The target was the FZ domain of mouse Frizzled-6: HSLFTCEPITVPRCMKMTYNMTFFPNLMGHYDQGIAAVEMGHFLHLANLECSPNIEMFLCQAFIPTCTEQIHVVLPCRKLCEKIVSDCKKLMDTFGIRWPEELECNRLPHCDDT

The starting antibody Fv, numbered sequentially along each chain, was: VH: QVQLQESGPGLVKPSETLSLTCTVSGFSVSSTDWHWVRQAPGKGLEWLGVIKTDGDTQYNTPFTSRLTISVDTSKNQFSLKLSSVTAADTAVYYCARLHQSQDQHWGQGTLVTVSS VL: EIVLTQSPDFQSVTPKEKVTITCRASQSENMVFHWYQQKPDQSPKLLIKHEDELQSGIPSRFSGSGSGTDFTLTINSLEAEDAATYYCQQNNLYTRTFGQGTKLEIK

A model of the two together, with the target as the first chain:
Amino acid sequence: HSLFTCEPITVPRCMKMTYNMTFFPNLMGHYDQGIAAVEMGHFLHLANLECSPNIEMFLCQAFIPTCTEQIHVVLPCRKLCEKIVSDCKKLMDTFGIRWPEELECNRLPHCDDT
Amino acid sequence: QVQLQESGPGLVKPSETLSLTCTVSGFSVSSTDWHWVRQAPGKGLEWLGVIKTDGDTQYNTPFTSRLTISVDTSKNQFSLKLSSVTAADTAVYYCARLHQSQDQHWGQGTLVTVSS
Amino acid sequence: EIVLTQSPDFQSVTPKEKVTITCRASQSENMVFHWYQQKPDQSPKLLIKHEDELQSGIPSRFSGSGSGTDFTLTINSLEAEDAATYYCQQNNLYTRTFGQGTKLEIK
Repeated sequence: HSLFTCEPITVPRCMKMTYNMTFFPNLMGHYDQGIAAVEMGHFLHLANLECSPNIEMFLCQAFIPTCTEQIHVVLPCRKLCEKIVSDCKKLMDTFGIRWPEELECNRLPHCDDT
Repeated sequence: QVQLQESGPGLVKPSETLSLTCTVSGFSVSSTDWHWVRQAPGKGLEWLGVIKTDGDTQYNTPFTSRLTISVDTSKNQFSLKLSSVTAADTAVYYCARLHQSQDQHWGQGTLVTVSS
Repeated sequence: EIVLTQSPDFQSVTPKEKVTITCRASQSENMVFHWYQQKPDQSPKLLIKHEDELQSGIPSRFSGSGSGTDFTLTINSLEAEDAATYYCQQNNLYTRTFGQGTKLEIK
């Protein structure tokens, strides 16, 4: 599998993103969209609970990242992560949902870069 | 300003299908989850179901065989179909956005009467 | 299937008194609980989410508490405008369920 080949998004939940091409491996080390979609499913409960307005966008950006012309993963930004974690913390604790260590908000870039 | 407005026939005959539409203004129908809730006259609130942003649905158990919720993005609407209705389905029907971190939005409600 | 049972069904209350409404879930599951107020001919209004988080614009005389299967809405010093029907609601990972409602009237 070409490691730098953009491919069309095939995960239905992420087809409404502003981007239509994706690239693997992602930040969590998943090798393809099938594996990423299964693992993203652990967090669908957050979207079902509607605890933060941008959860689906964040999950898609993390698990099904946009493929850029420059062959690198564009990460979701820190303030978005912090808002989601803050908004959803009580529900994550209640439902036993653990935030991925790879997506700890302090590892993510600031939202204000170009 | 986000506004929700229910529309549809106020009278439906038994055994037929109740069909309602919720028109969404001030917000994209495709960007959040949408709920239907009903209330029989003089009775309590009953949650019917939700349609999620990816089109997946969850229905309250008694309605799983009769209820369909769908979205029409071209009209910025979502809708409810409840088949095989009886007098027990007479109620005020509300469409709603029940977000837990942002303000909730409810329609005004529309009475649907099931009668011959 | 989760059933929420509220108590009491109806209560006539003197202004400035403390009112307590309870909600009991039929099963112990991972759930969160909300409280709604509904006045005649109006859509329901969220008062408290996640058991005890008072919503913006709701007077501080309203409070929520509870855990497990037993949850309580308290109105500390009832005002005439609080006459309404109150509903608890559970939200698990799949569905929502309302209690049967508690109607409060002012004496």

All structures and binding effects were predicted by computation, and none was measured experimentally.

Step 1 introduced VL N91E in CDR-L3. In comparison to the template (the best design so far, here the starting Fv), the mutant showed no change in predicted affinity. Neither Fv could be placed reliably on the target, so no contacts could be assigned to the amide or to the acid that replaced it. The mutation was not kept.

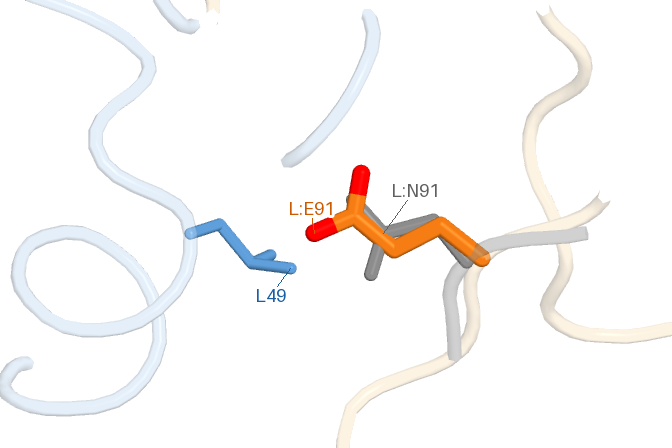
VL N91E near target Leu49, with the old side chain in gray, the new one in orange and the target in blue. Dashes in these pictures mark polar contacts in a single prediction; the text goes by what most predictions agree on, which may be fewer bonds.

In step 2, VL R96M in CDR-L3 amounted to a neutral change, with predicted binding as poor as before. Exchanging a positive side chain for a flexible, nonpolar one left the binding mode unresolved, and VL Arg96 was retained.

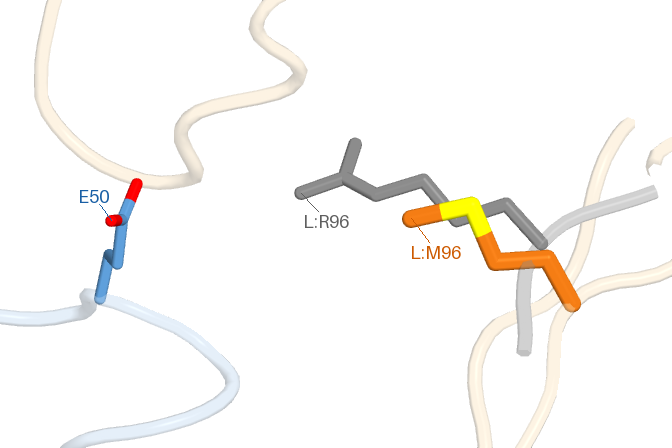
VL R96M and target Glu50.

In the VH Q100K/Q102W variant of step 3, the modelled interaction remained equally weak. Adding a positive charge and a large aromatic ring to CDR-H3 did not produce a well-defined complex, and both glutamines stayed.

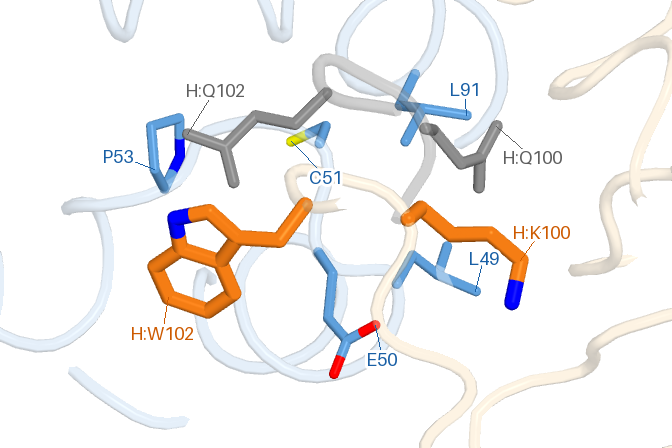
VH Q100K/Q102W with target Leu49, Glu50, Cys51, Pro53 and Leu91.

Step 4 examined VH H99D/S101A, which was predicted to do little to binding. These mutations gave CDR-H3 a negative charge and removed a hydroxyl group. The orientation of the Fv was still too uncertain for contacts to be interpreted, and the starting sequence remained the template.

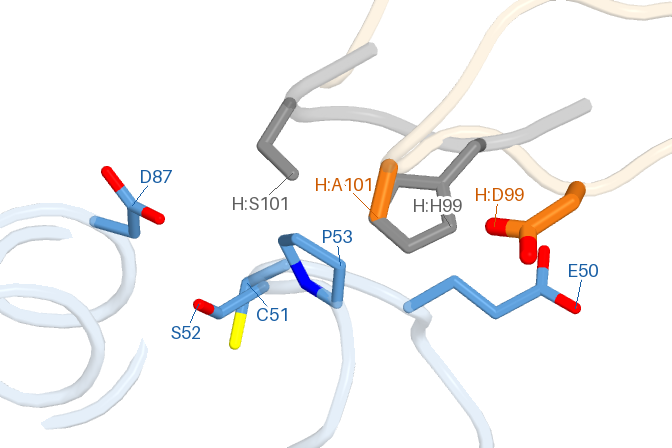
VH H99D/S101A with target Glu50, Cys51, Ser52, Pro53 and Asp87.

In step 5, the binder carrying VH K52Y/VL N91E showed a gain in predicted affinity over the template. The complex now had a defined geometry, in which VH Tyr52 of CDR-H2 rested against target Asn48 and VL Glu91 lay against target Leu49. A tyrosine ring offers a broader, more rigid packing surface than lysine, which may have helped seat the Fv on this helical part of the target. Because VL N91E had done nothing alone, the tyrosine appeared necessary for the gain, although whether it was sufficient was not tested. Both mutations were carried forward.

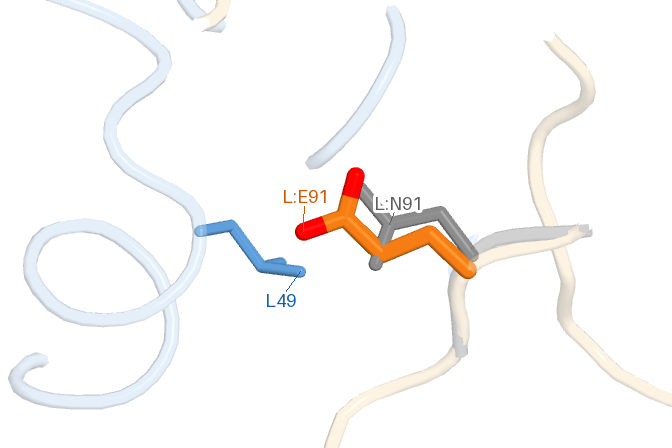
VL N91E beside target Leu49.

In step 6, VH D33R/VL L93D was a large setback for predicted binding. In the template, VH Asp33 of CDR-H1 sat close to the like charge of target Glu50, while VL Leu93 of CDR-L3 contacted target His45 and Phe95. Arginine might have been expected to complement Glu50, yet the double mutant no longer had a reliable binding mode. An aspartate may have been poorly tolerated against the two target rings, or the arginine may not have fitted. The effects could not be separated, and both mutations were discarded.

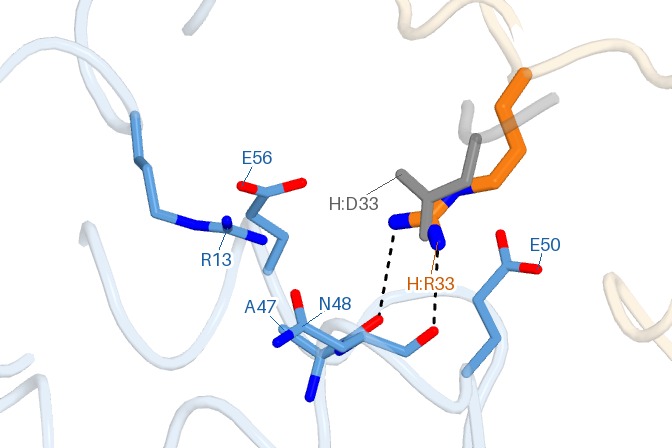
VH D33R with target Arg13, Ala47, Asn48, Glu50 and Glu56.

In the VH S30Y/Q102Y variant of step 7, the computed interaction was preserved. VH Tyr30 kept the serine's contact with target Lys16 and added a hydrogen bond to it, while VH Tyr102, like the glutamine, only grazed target Pro53. Elsewhere, VH His99 and Ser101 gained hydrogen bonds to the backbone of the target's Glu50–Cys51 segment. However, VH Thr53 lost its hydrogen bond to target Arg13, and VH Asp54 lost contact with target Pro12. These gains and losses may have offset each other, and the template was unchanged.

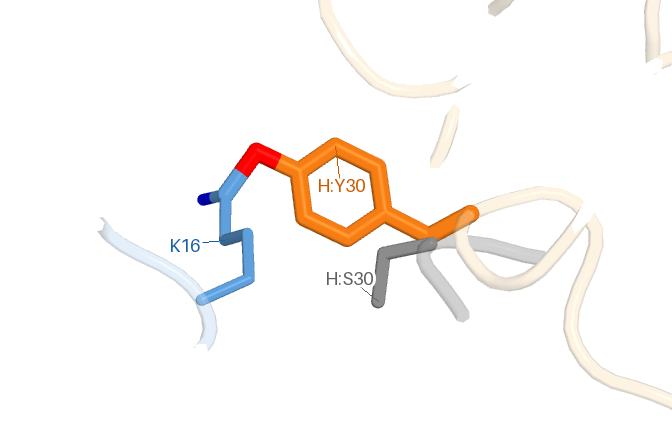
VH S30Y and target Lys16.

Step 8 tested VH S30Q, and the prediction was for no appreciable effect on binding. Glutamine lay against target Lys16 as serine had. New hydrogen bonds from VH Thr32 and His99 to target Glu50, and a contact between VL Val32 and target Thr94, brought no evident benefit. VH position 30 thus seemed tolerant of side-chain size, and the serine was kept.

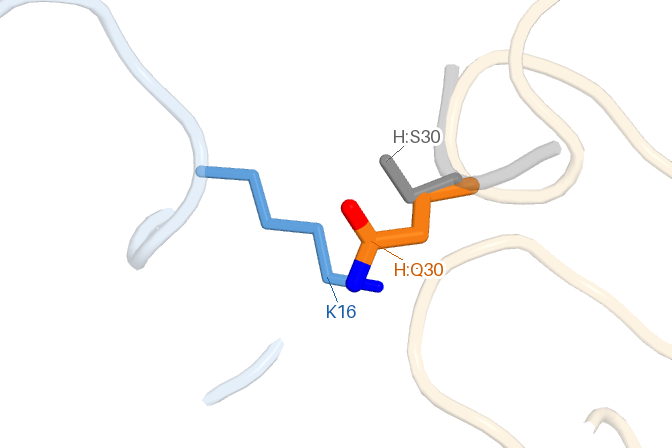
VH S30Q and target Lys16.

In step 9, the binder carrying VH D33F showed a large gain in predicted affinity relative to the template. Where the aspartate had faced the negative charge of target Glu50, phenylalanine packed against target Ala47, Asn48 and Glu50. The mutation probably both relieved repulsion and filled the site with an uncharged surface. Such packing would not necessarily follow from a simple charge reversal like that in step 6. In addition, VH Tyr52 reached target Arg13 and VL Val32 met target Thr94, although VH Thr53 lost its hydrogen bond to Arg13. VH D33F was incorporated into the template.

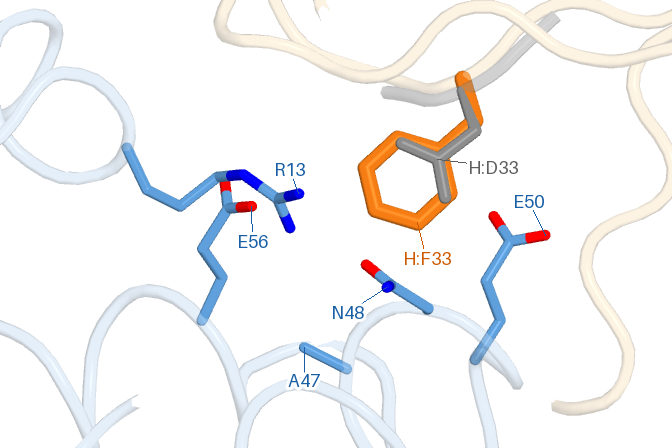
VH D33F with target Arg13, Ala47, Asn48, Glu50 and Glu56.

In step 10, VL N30H/N92M represented a severe setback in modelled binding. VL His30 of CDR-L1 maintained the asparagine's contact with target Phe95 and formed a hydrogen bond to the backbone of target Thr94. VL Met92, like its predecessor, made only glancing contact with target Leu49 and Phe95. Further contacts appeared between VH Phe33 and target Glu56, VH His99 and the backbone of target Ser52, and VL Leu93 and target Leu49. These changes did not explain the decline, which could not be assigned to either mutation. Neither was kept.

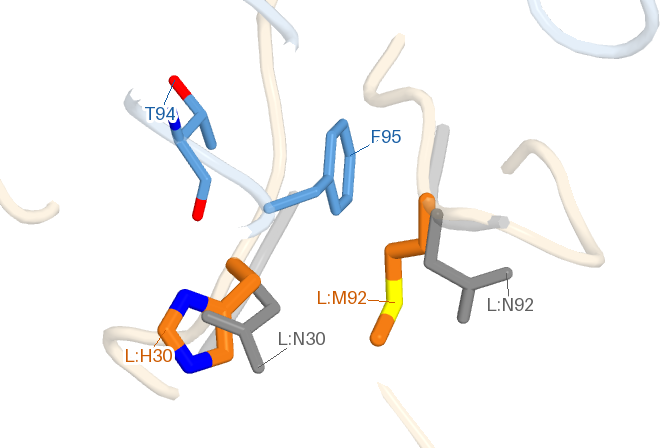
VL N30H/N92M with target Thr94 and Phe95.

In the VL N92T variant of step 11, the predicted interaction was essentially maintained. Threonine remained at the fringe of target Leu49 and Phe95, as asparagine had been, and VH His99 gained a hydrogen bond to target Glu50. Exchanging small polar residues at so peripheral a position apparently mattered little, and VL Asn92 was retained.

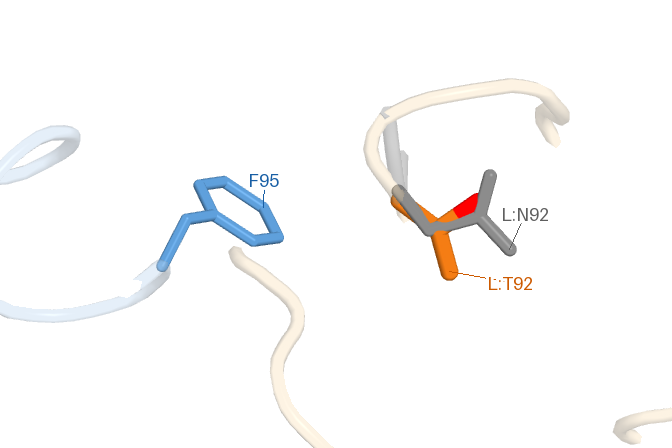
VL N92T and target Phe95.

Step 12 examined VL N30P, which was predicted to enhance binding slightly. Whereas asparagine had packed against target Phe95 alone, proline covered both Thr94 and Phe95. Its compact, nonpolar ring plausibly suited this helical surface and may also have restrained CDR-L1. The mutation was carried forward.

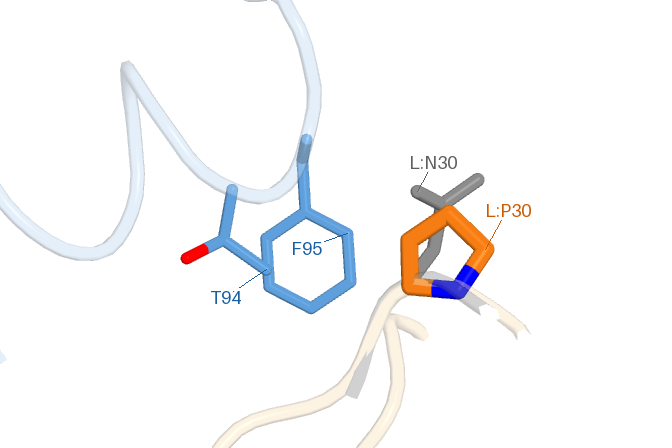
VL N30P with target Thr94 and Phe95.

In step 13, the binder carrying VH S101V showed about the same computed affinity as the template. The serine's hydrogen bond to the backbone of target Cys51 gave way to valine packing against target Cys51 and Pro53. VH His35 and His99 lost hydrogen bonds to target Glu50, and VH Ser30 lost contact with target Lys16. The added nonpolar contact may have just compensated for these losses, and the mutation was not adopted.

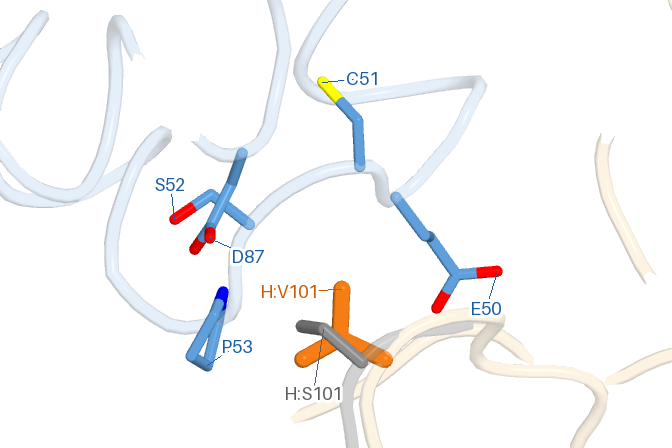
VH S101V with target Glu50, Cys51, Ser52, Pro53 and Asp87.

In step 14, VH Q102E was a neutral change for predicted binding. Glutamate and glutamine are similar in shape, and both leaned on target Pro53, with the new charge forming no salt bridge. VH Phe33 gained a contact with target Glu56, while VL His50 lost one with target Leu91. The template stayed as it was.

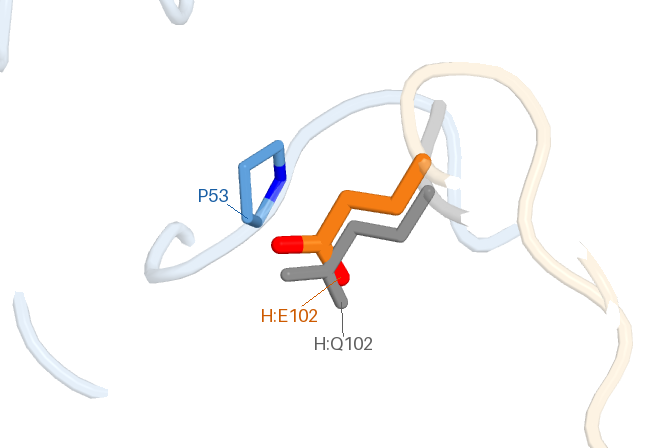
VH Q102E and target Pro53.

In the VH Y52S/VL M31Y variant of step 15, the modelled interaction was weakened. VH Tyr52 had spanned target Arg13 and Asn48, whereas serine scarcely reached Arg13. VH Ser30, Phe33 and Thr53 also lost packing against target Lys16, Ala47 and Glu56, respectively, although VL Leu93 gained contact with target Leu49. VL position 31 only brushed target Thr94 and Phe95 with either side chain. Loss of the VH aromatic ring was therefore the likelier cause, though it was not tested alone. Both mutations were rejected.

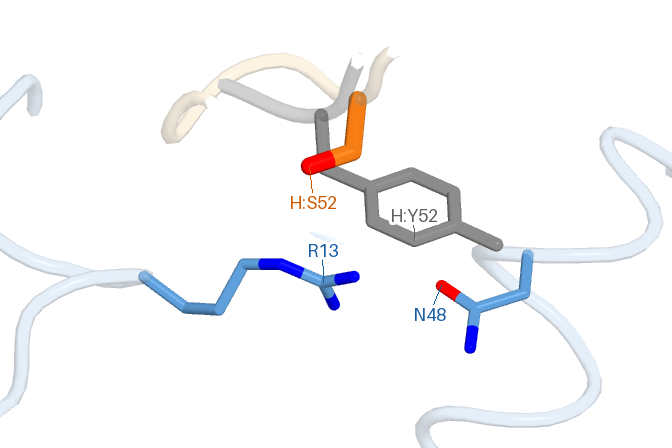
VH Y52S with target Arg13 and Asn48.

The highest-ranked design was the template from step 12, which carried VH D33F/K52Y and VL N30P/N91E. It had a confidently modelled interface and was predicted to bind far better than the starting Fv. Its sequence was: VH: QVQLQESGPGLVKPSETLSLTCTVSGFSVSSTFWHWVRQAPGKGLEWLGVIYTDGDTQYNTPFTSRLTISVDTSKNQFSLKLSSVTAADTAVYYCARLHQSQDQHWGQGTLVTVSS VL: EIVLTQSPDFQSVTPKEKVTITCRASQSEPMVFHWYQQKPDQSPKLLIKHEDELQSGIPSRFSGSGSGTDFTLTINSLEAEDAATYYCQQENLYTRTFGQGTKLEIK

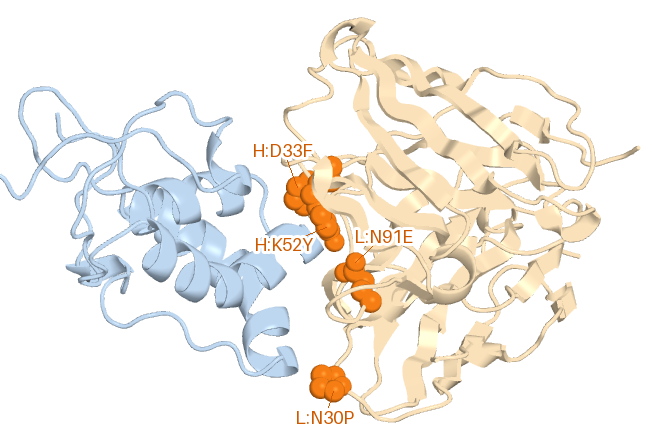
The final complex, with the target in pale blue, the binder in pale orange and the side chains that differ from the starting Fv as orange spheres.

Overall, the predictions favored aromatic side chains at VH positions 33 and 52, against the target surface formed by Arg13, Ala47, Asn48 and Glu50. The evidence was clearest for VH Phe33, whose effect was isolated. Target Glu50 was the polar center of the final model, forming a salt bridge with VL Arg96, a hydrogen bond with VH His35, and hydrogen bonds through its backbone with VH His99 and Gln100. Acidic binder residues met the target's positive charges, VH Asp54 pairing with Arg13 and VL Glu51 with Lys90, although neither pair was probed by mutation. Compact nonpolar residues (VL Pro30, Val32 and Leu93) covered the target patch around His45, Leu91, Thr94 and Phe95, and VL Glu91 lay against target Leu49.

The predictions were largely indifferent to the substitutions tried at VH positions 30, 101 and 102, and additional hydrogen bonds did not by themselves signal a better design. They disfavored an acid at VH position 33, beside target Glu50. Less certainly, because the mutations came in pairs, they also argued against shrinking VH Tyr52, placing arginine at VH position 33 with aspartate at VL position 93, and enlarging VL positions 30 and 92 together.